Side-chain changes in a minibinder against the phosphatase NudJ

The starting design was a helical minibinder of 94 residues, set against the phosphatase NudJ.

Target sequence: MFKPHVTVACVVQAEGHFLVVEEEINHRRLWNQPAGHLEADETLIQAAQRELFEETGIRATPQSFLQLHQWIAPDNTPFLRFCFTLDLPERLPTTPHDSDIACCHWLKPEVILQADCLRSPLVAASLVCYQRGQRYPLSLLEAFNWPFPDPA

Starting design: SEEEAEARRESLIARLQAAIDEYRETGDPIDYNRLLNLALNLHVYGESYAEIREIIRSYYRRKGYDIDEAERIIDGALRQIAALLGEEYDEDFR

Co-folded model of the target and the binder:
Amino acid sequence: MFKPHVTVACVVQAEGHFLVVEEEINHRRLWNQPAGHLEADETLIQAAQRELFEETGIRATPQSFLQLHQWIAPDNTPFLRFCFTLDLPERLPTTPHDSDIACCHWLKPEVILQADCLRSPLVAASLVCYQRGQRYPLSLLEAFNWPFPDPA
Amino acid sequence: SEEEAEARRESLIARLQAAIDEYRETGDPIDYNRLLNLALNLHVYGESYAEIREIIRSYYRRKGYDIDEAERIIDGALRQIAALLGEEYDEDFR
Repeated sequence: MFKPHVTVACVVQAEGHFLVVEEEINHRRLWNQPAGHLEADETLIQAAQRELFEETGIRATPQSFLQLHQWIAPDNTPFLRFCFTLDLPERLPTTPHDSDIACCHWLKPEVILQADCLRSPLVAASLVCYQRGQRYPLSLLEAFNWPFPDPA
Repeated sequence: SEEEAEARRESLIARLQAAIDEYRETGDPIDYNRLLNLALNLHVYGESYAEIREIIRSYYRRKGYDIDEAERIIDGALRQIAALLGEEYDEDFR
């Protein structure tokens, strides 16, 4: 049975800066949007809220859906990555709660796009989609309330 | 400025060439992702897919590397970049 990894991510913007998380993988420091796997008994939006808090300490609800990327990583791992957007009025302080996250950065898009430490091409592609103004309503991602738990 | 844009282009090309060498040595998926990110950045900053293809081919020729390997990397990488950006990739552009 084919079972792709289902992940969520969020392009978080404030004051013309974008939030990246810095994670250590195989002795390399790599940048990504706040992101992680969908877990059991949650919706995609709930997963995005959870990962945002776990990796950055920010409690917020994504405002729109940006892009679904169907991606096969170079090691042949299949992914479905649901990327959301969140615009905040100001750059909030960050406190990662996940031990795999070394720190967070608020960066100008030029700095992110020119970095050679991006976790994957999905990081830059998602930022480009955001800059092009791509937004879809969250209602595109209908979820039935049964048996999902209520969001916290 | 034009000077900043040309410096950026030259830097991205040099970094792409270095990423090719690293991936050839290691075969590590993370090194392949860095190669992809650099090619994507060249495209975002104005290089066409045909121009990126020629940058890679020229490097392989200059280094004496296997050109069939260059073609596999080019085809795989540029298809993935086009898909990520919702753009079409014309494989007849050789």

All structures and outcomes described here were computed, so they are plausible predictions that no experiment has checked.

The binder laid its second helix across the target. At one end, Pro29 and Tyr32 rested on the target's Pro74, and Asp31 paired with target Arg28. Further along, Asn33, Asn37 and Asn41 hydrogen-bonded to the target backbone at Arg119, Leu118 and Leu113, respectively. From the first helix, Arg8 and Arg15 reached target Gln114. On the fourth, Leu84 sat among the target's His69, Trp71, Pro121 and Leu122, while Leu85 covered its Ala125 and Val128. Each trial mutated the incumbent, the best design up to that point.

1. Ile30 to Leu, early in the second helix, ranked far better than the starting design. Both side chains lay against target Arg28, so the visible changes were elsewhere. Binder Leu38 met target Asp116, and Asn41 and Gln80 gained hydrogen bonds to the target's Ala115 backbone and Trp71, respectively, although Leu36 and Val44 lost contacts. Leucine lacks isoleucine's branch at the beta carbon and suits a helix better, which may have let this helix settle more comfortably. Leu30 was carried forward.

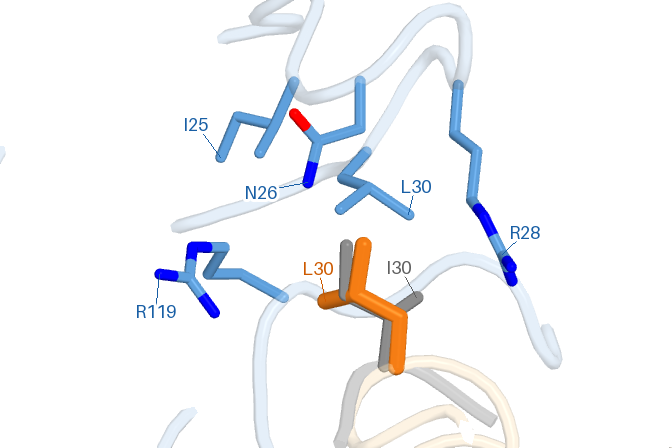
Ile30 to Leu near target Ile25, Asn26 and Arg28, with the old side chain gray, the new one orange and target residues blue. Each close-up shows one of several predicted models, with close polar atoms joined by dashes; the text counts only contacts that most of the models share.

2. With Asn37 to Asp, in the middle of the second helix, the design was expected to be a weaker binder than the incumbent. Asn37 had hydrogen-bonded to the backbone of target Leu118, whereas aspartate only leaned on Pro121. The binder's Tyr32 and Asn33 also slipped off target Pro74. An amide can donate a hydrogen bond to a backbone carbonyl and a carboxylate cannot, which probably accounts for the loss.

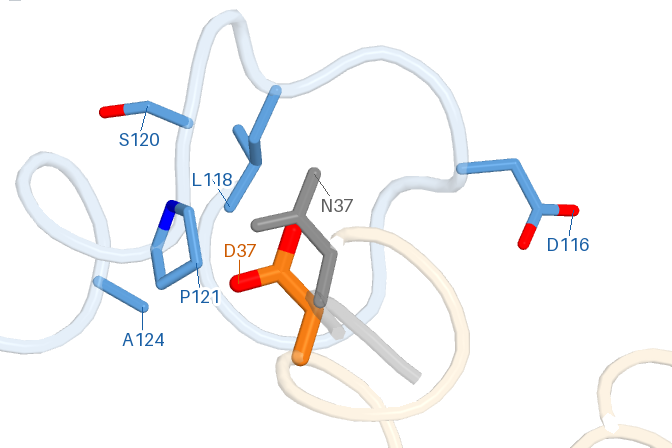
Asn37 to Asp beside target Leu118, Ser120 and Pro121.

3. Arg8 to His, on the first helix, ranked worse. Histidine still touched target Gln114, as arginine had, and the contacts offered no explanation. Arginine's reach or positive charge may have mattered.

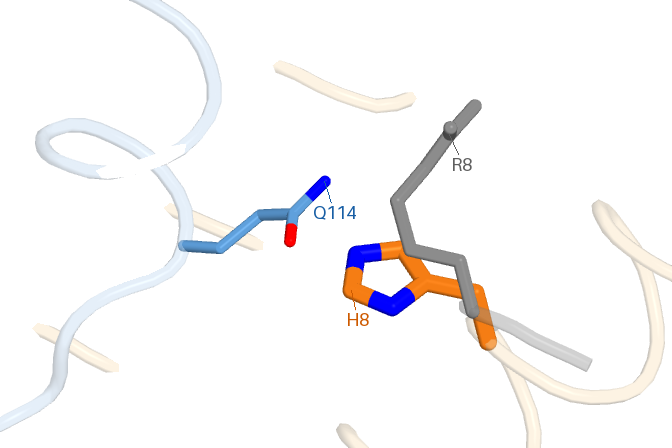
Arg8 to His beside target Gln114.

4. Arg8 to Asp, Pro29 to Met and Tyr32 to Phe together ranked far worse. The design could not be placed reliably on the target, so its new contacts were unknown. The mutations reversed a charge beside target Gln114 and altered both rings that had rested on Pro74, but their effects could not be separated.

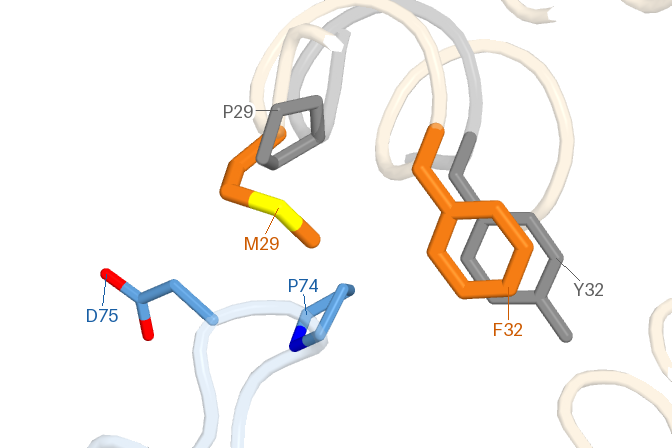
Pro29 to Met and Tyr32 to Phe, with target Pro74 and Asp75.

5. Asp28 to Glu, in the loop before the second helix, was expected to make a weaker binder. The aspartate had formed a salt bridge with the target's Arg28, while glutamate found no lasting partner. The hydrogen bond from binder Gln80 to target Trp71 also disappeared. Since the charge was unchanged, the extra methylene probably put the carboxylate in the wrong place.

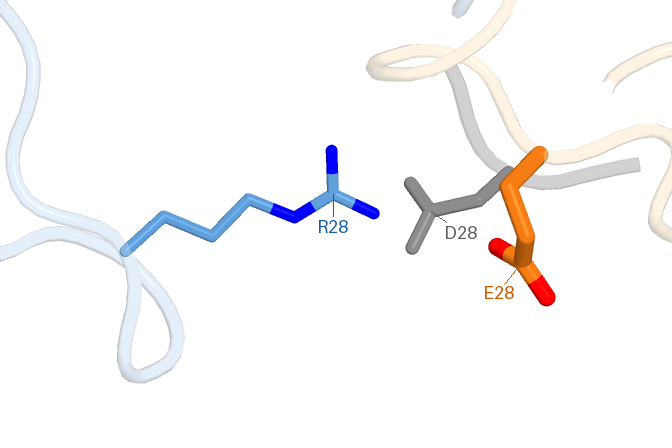
Binder Asp28 to Glu beside the target's Arg28.

6. The combination of Arg8 to Glu, Asn37 to Ser and Leu85 to Phe ranked far worse. Its position on the target was too uncertain to read. Serine might have been too short to reach the target's Leu118 backbone, phenylalanine too bulky over Ala125 and Val128, or glutamate unsuitable near Gln114. None was tested alone.

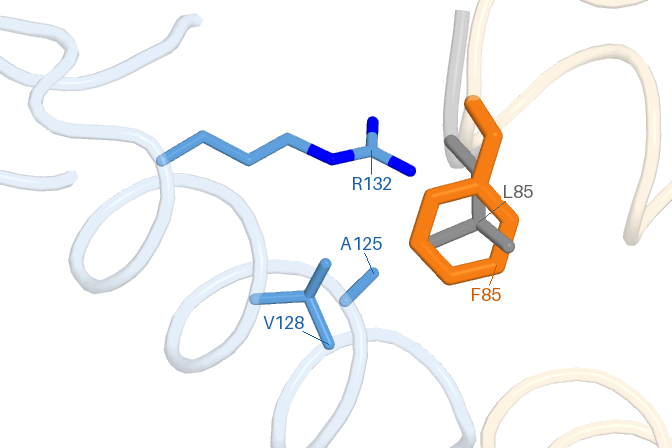
Leu85 to Phe with target Ala125, Val128 and Arg132.

7. Arg34 to Met, on the second helix, ranked worse. Methionine still lay against target Asp116, but binder Leu38 lost its contact there, and Asn41 lost its hydrogen bond to the target's Ala115 backbone. Methionine keeps much of arginine's length without the charge, suggesting that a positive group helped hold this acidic loop close.

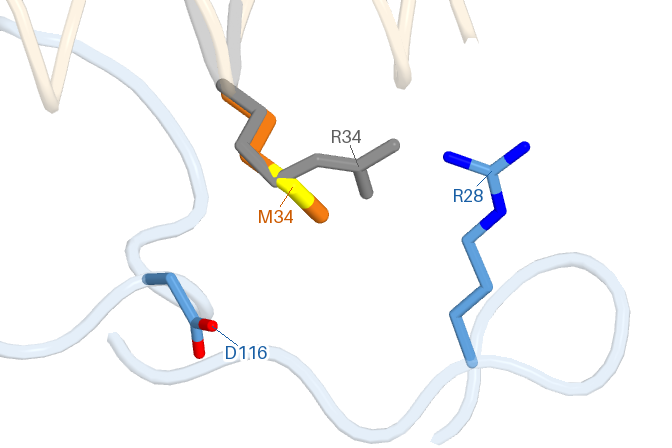
Arg34 to Met with target Arg28 and Asp116.

8. Arg34 to Met, Leu38 to Arg and Leu85 to Ala gave a design expected to be a far weaker binder. No dependable binding arrangement emerged. The first two mutations moved a positive charge one helical turn along, past target Asp116, and the third removed most of the side chain covering Ala125 and Val128. Met34 had already been unfavorable alone, but the shares of the other two were unknown.

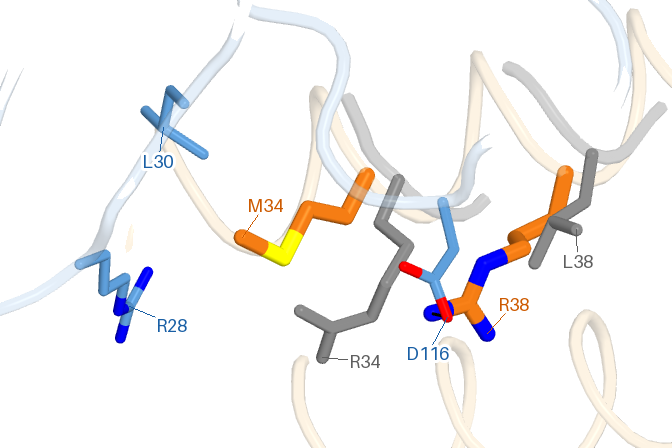
Arg34 to Met and Leu38 to Arg, with target Arg28, Leu30 and Asp116.

9. Leu30 to Val, Arg34 to Glu and Leu38 to Met, all along one face of the second helix, ranked far worse. The prediction did not settle on a convincing complex. Valine restored a beta branch where leucine had met target Arg28, and glutamate put a negative charge where arginine had met Asp116. Both were plausible liabilities, though neither was isolated.

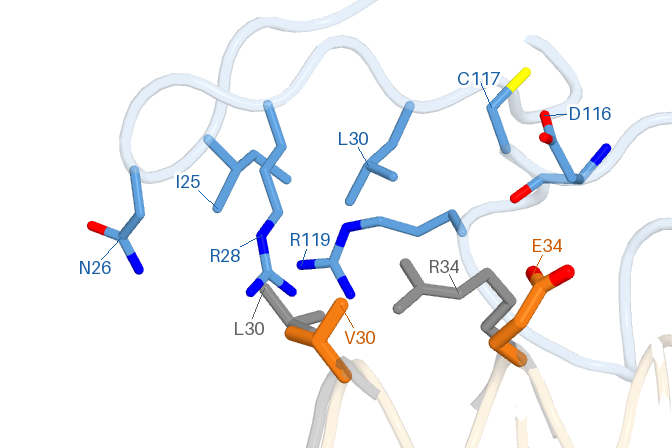
Binder Leu30 to Val and Arg34 to Glu, with target Ile25, Arg28, Asp116 and Arg119.

10. Asn37 to Asp, Leu38 to Met and Tyr45 to Phe probably ranked worse, though with some doubt. Asp37 touched target Leu118 and Pro121 but again lacked the backbone hydrogen bond, and binder Arg15 lost a salt bridge to target Asp116. Met38 kept the old contact with Asp116, and Phe45 those with Leu113 and Gln114. Given the second trial, Asp37 was the likeliest cause of any decline.

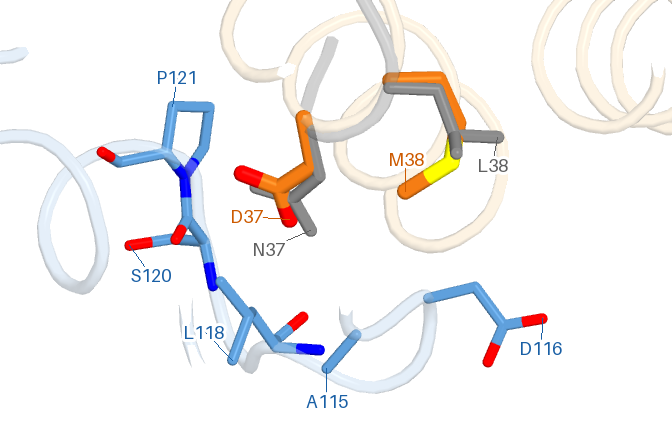
Asn37 to Asp and Leu38 to Met, with target Asp116, Leu118 and Pro121.

11. Asn41 to Gln, further along the second helix, was expected to give a stronger binder. Asparagine had hydrogen-bonded to the target backbone at Leu113 and Ala115. Glutamine kept the Ala115 bond and laid its longer side chain against Leu113 and Gln114. That added packing, with the amide preserved, apparently outweighed looser contacts from binder Arg34 and Leu38 to target Asp116, and from Leu40 to Ala124. Gln41 joined Leu30 in the incumbent.

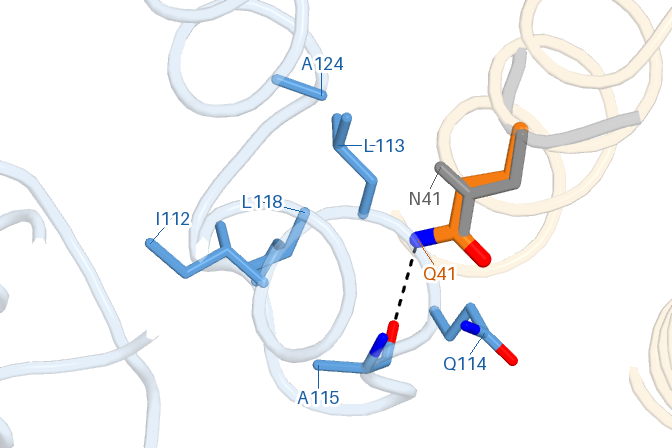
Asn41 to Gln with target Leu113, Gln114 and Ala115.

12. Glu54 to Gln, on the third helix, left the ranking about the same. Neither residue made a persistent contact with the target, so removing this charge seemed to matter little. The incumbent kept Glu54.

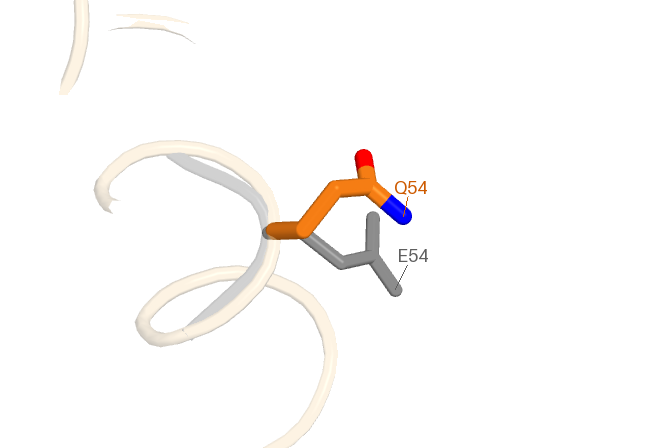
Glu54 to Gln, with no target residue near enough to be drawn.

13. Making Arg8 to Tyr, Arg34 to Ala and Tyr45 to Ala at once produced a design that ranked far worse. Tyr8 still touched target Gln114, but Ala45 no longer reached Leu113 or Gln114, and Ala34 gave up arginine's glancing contact with Asp116. Binder Arg15 and Gln41 also let go of Gln114, although Gln41 regained a hydrogen bond to the Leu113 backbone. Thinner coverage of this patch and the loss of positive charge could both have contributed.

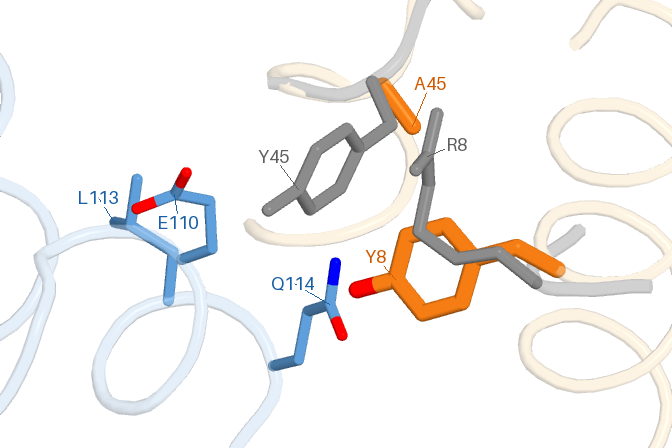
Arg8 to Tyr and Tyr45 to Ala, with target Glu110, Leu113 and Gln114.

14. Ile67 to Met, on the fourth helix, ranked about level with the incumbent. Both hydrophobic side chains stayed clear of the interface, and the mutation was not retained.

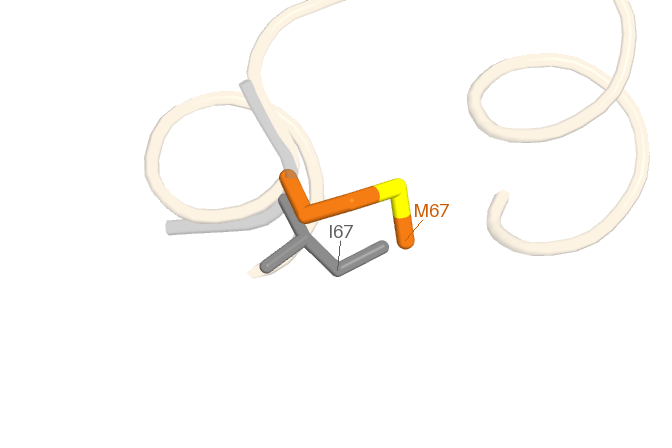
Ile67 to Met, with no target residue within drawing range.

15. With Leu38 to Asn, Tyr45 to Phe and Gly76 to Asn, the design ranked better. Leu38 had only grazed target Asp116, whereas Asn38 hydrogen-bonded to it. Binder Arg15 and Arg34 also closed on Asp116, and Arg15 gained a hydrogen bond to the target's Ala115 backbone, while Gln41 lost touch with Gln114. Phe45 kept the ring against target Leu113 and Gln114, and Asn76, on the fourth helix, had no stable target contact. A polar partner for Asp116 was an attractive explanation, but no variant isolated it. All three mutations were carried forward.

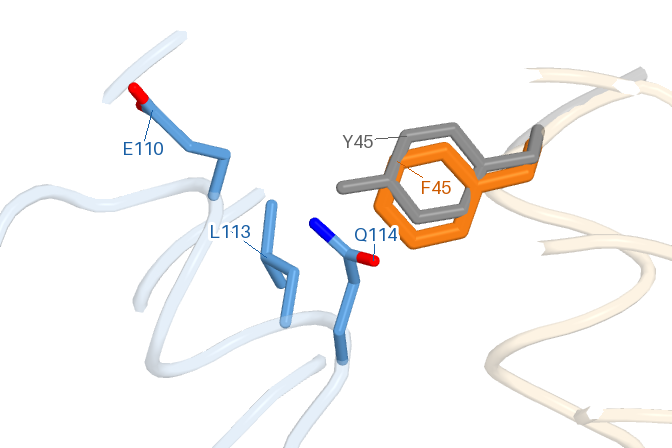
Tyr45 to Phe with target Glu110, Leu113 and Gln114.

16. Arg8 to Glu, Pro29 to Glu and Gln41 to Leu were together expected to yield a weaker binder. Glu8 still touched target Gln114, and Glu29 still touched Pro74, but the latter brought a like charge close to Asp75. Leu41 rested on target Leu113 without glutamine's hydrogen bonds to the Leu113 and Ala115 backbone. The salt bridge from binder Asp28 to target Arg28 also broke. Repulsion and lost hydrogen bonds probably both played a part.

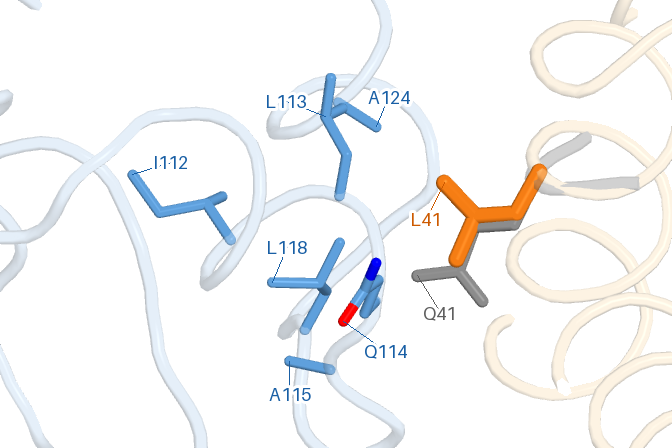
Gln41 to Leu with target Leu113, Gln114 and Ala115.

The best design overall came from trial 15 and ranked far better than the start, with a confidently predicted interface. It carried Ile30 to Leu, Leu38 to Asn, Asn41 to Gln, Tyr45 to Phe and Gly76 to Asn.

Final design: SEEEAEARRESLIARLQAAIDEYRETGDPLDYNRLLNNALQLHVFGESYAEIREIIRSYYRRKGYDIDEAERIIDNALRQIAALLGEEYDEDFR

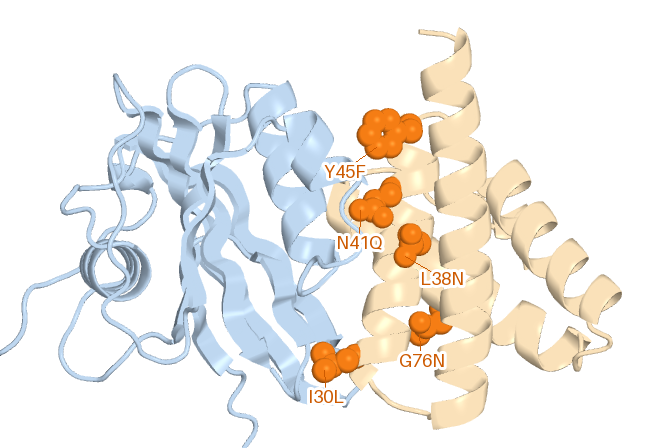
The whole final complex, with the target pale blue, the binder pale orange and the side chains that differ from the start as orange spheres.

For this target, the predictions favored a second helix that offered amides to the exposed backbone between Leu113 and Leu118, with Asn at binder position 37 and Gln at 41. Target Asp116 was best surrounded by positive or polar groups, here Arg15, Arg34 and Asn38. Beside target Arg28, the predictions preferred leucine at binder position 30 and a short acid at 28, with Asp31 supplying another salt bridge. Near target Gln114, the best design kept Arg8 and an aromatic ring at 45.

The nonpolar contacts came largely from binder Pro29 and Tyr32 on target Pro74, and from Leu84 and Leu85 on the surface around Trp71, Pro121 and Val128. These positions were changed only in combinations, or never, so their needs were less certain. The predictions argued against an acid at 37, a longer acid at 28, and replacing Arg8 or Arg34. More tentatively, they disfavored acids near target Asp75 or Asp116, a purely hydrophobic residue at 41, and alanine at 45 or 85.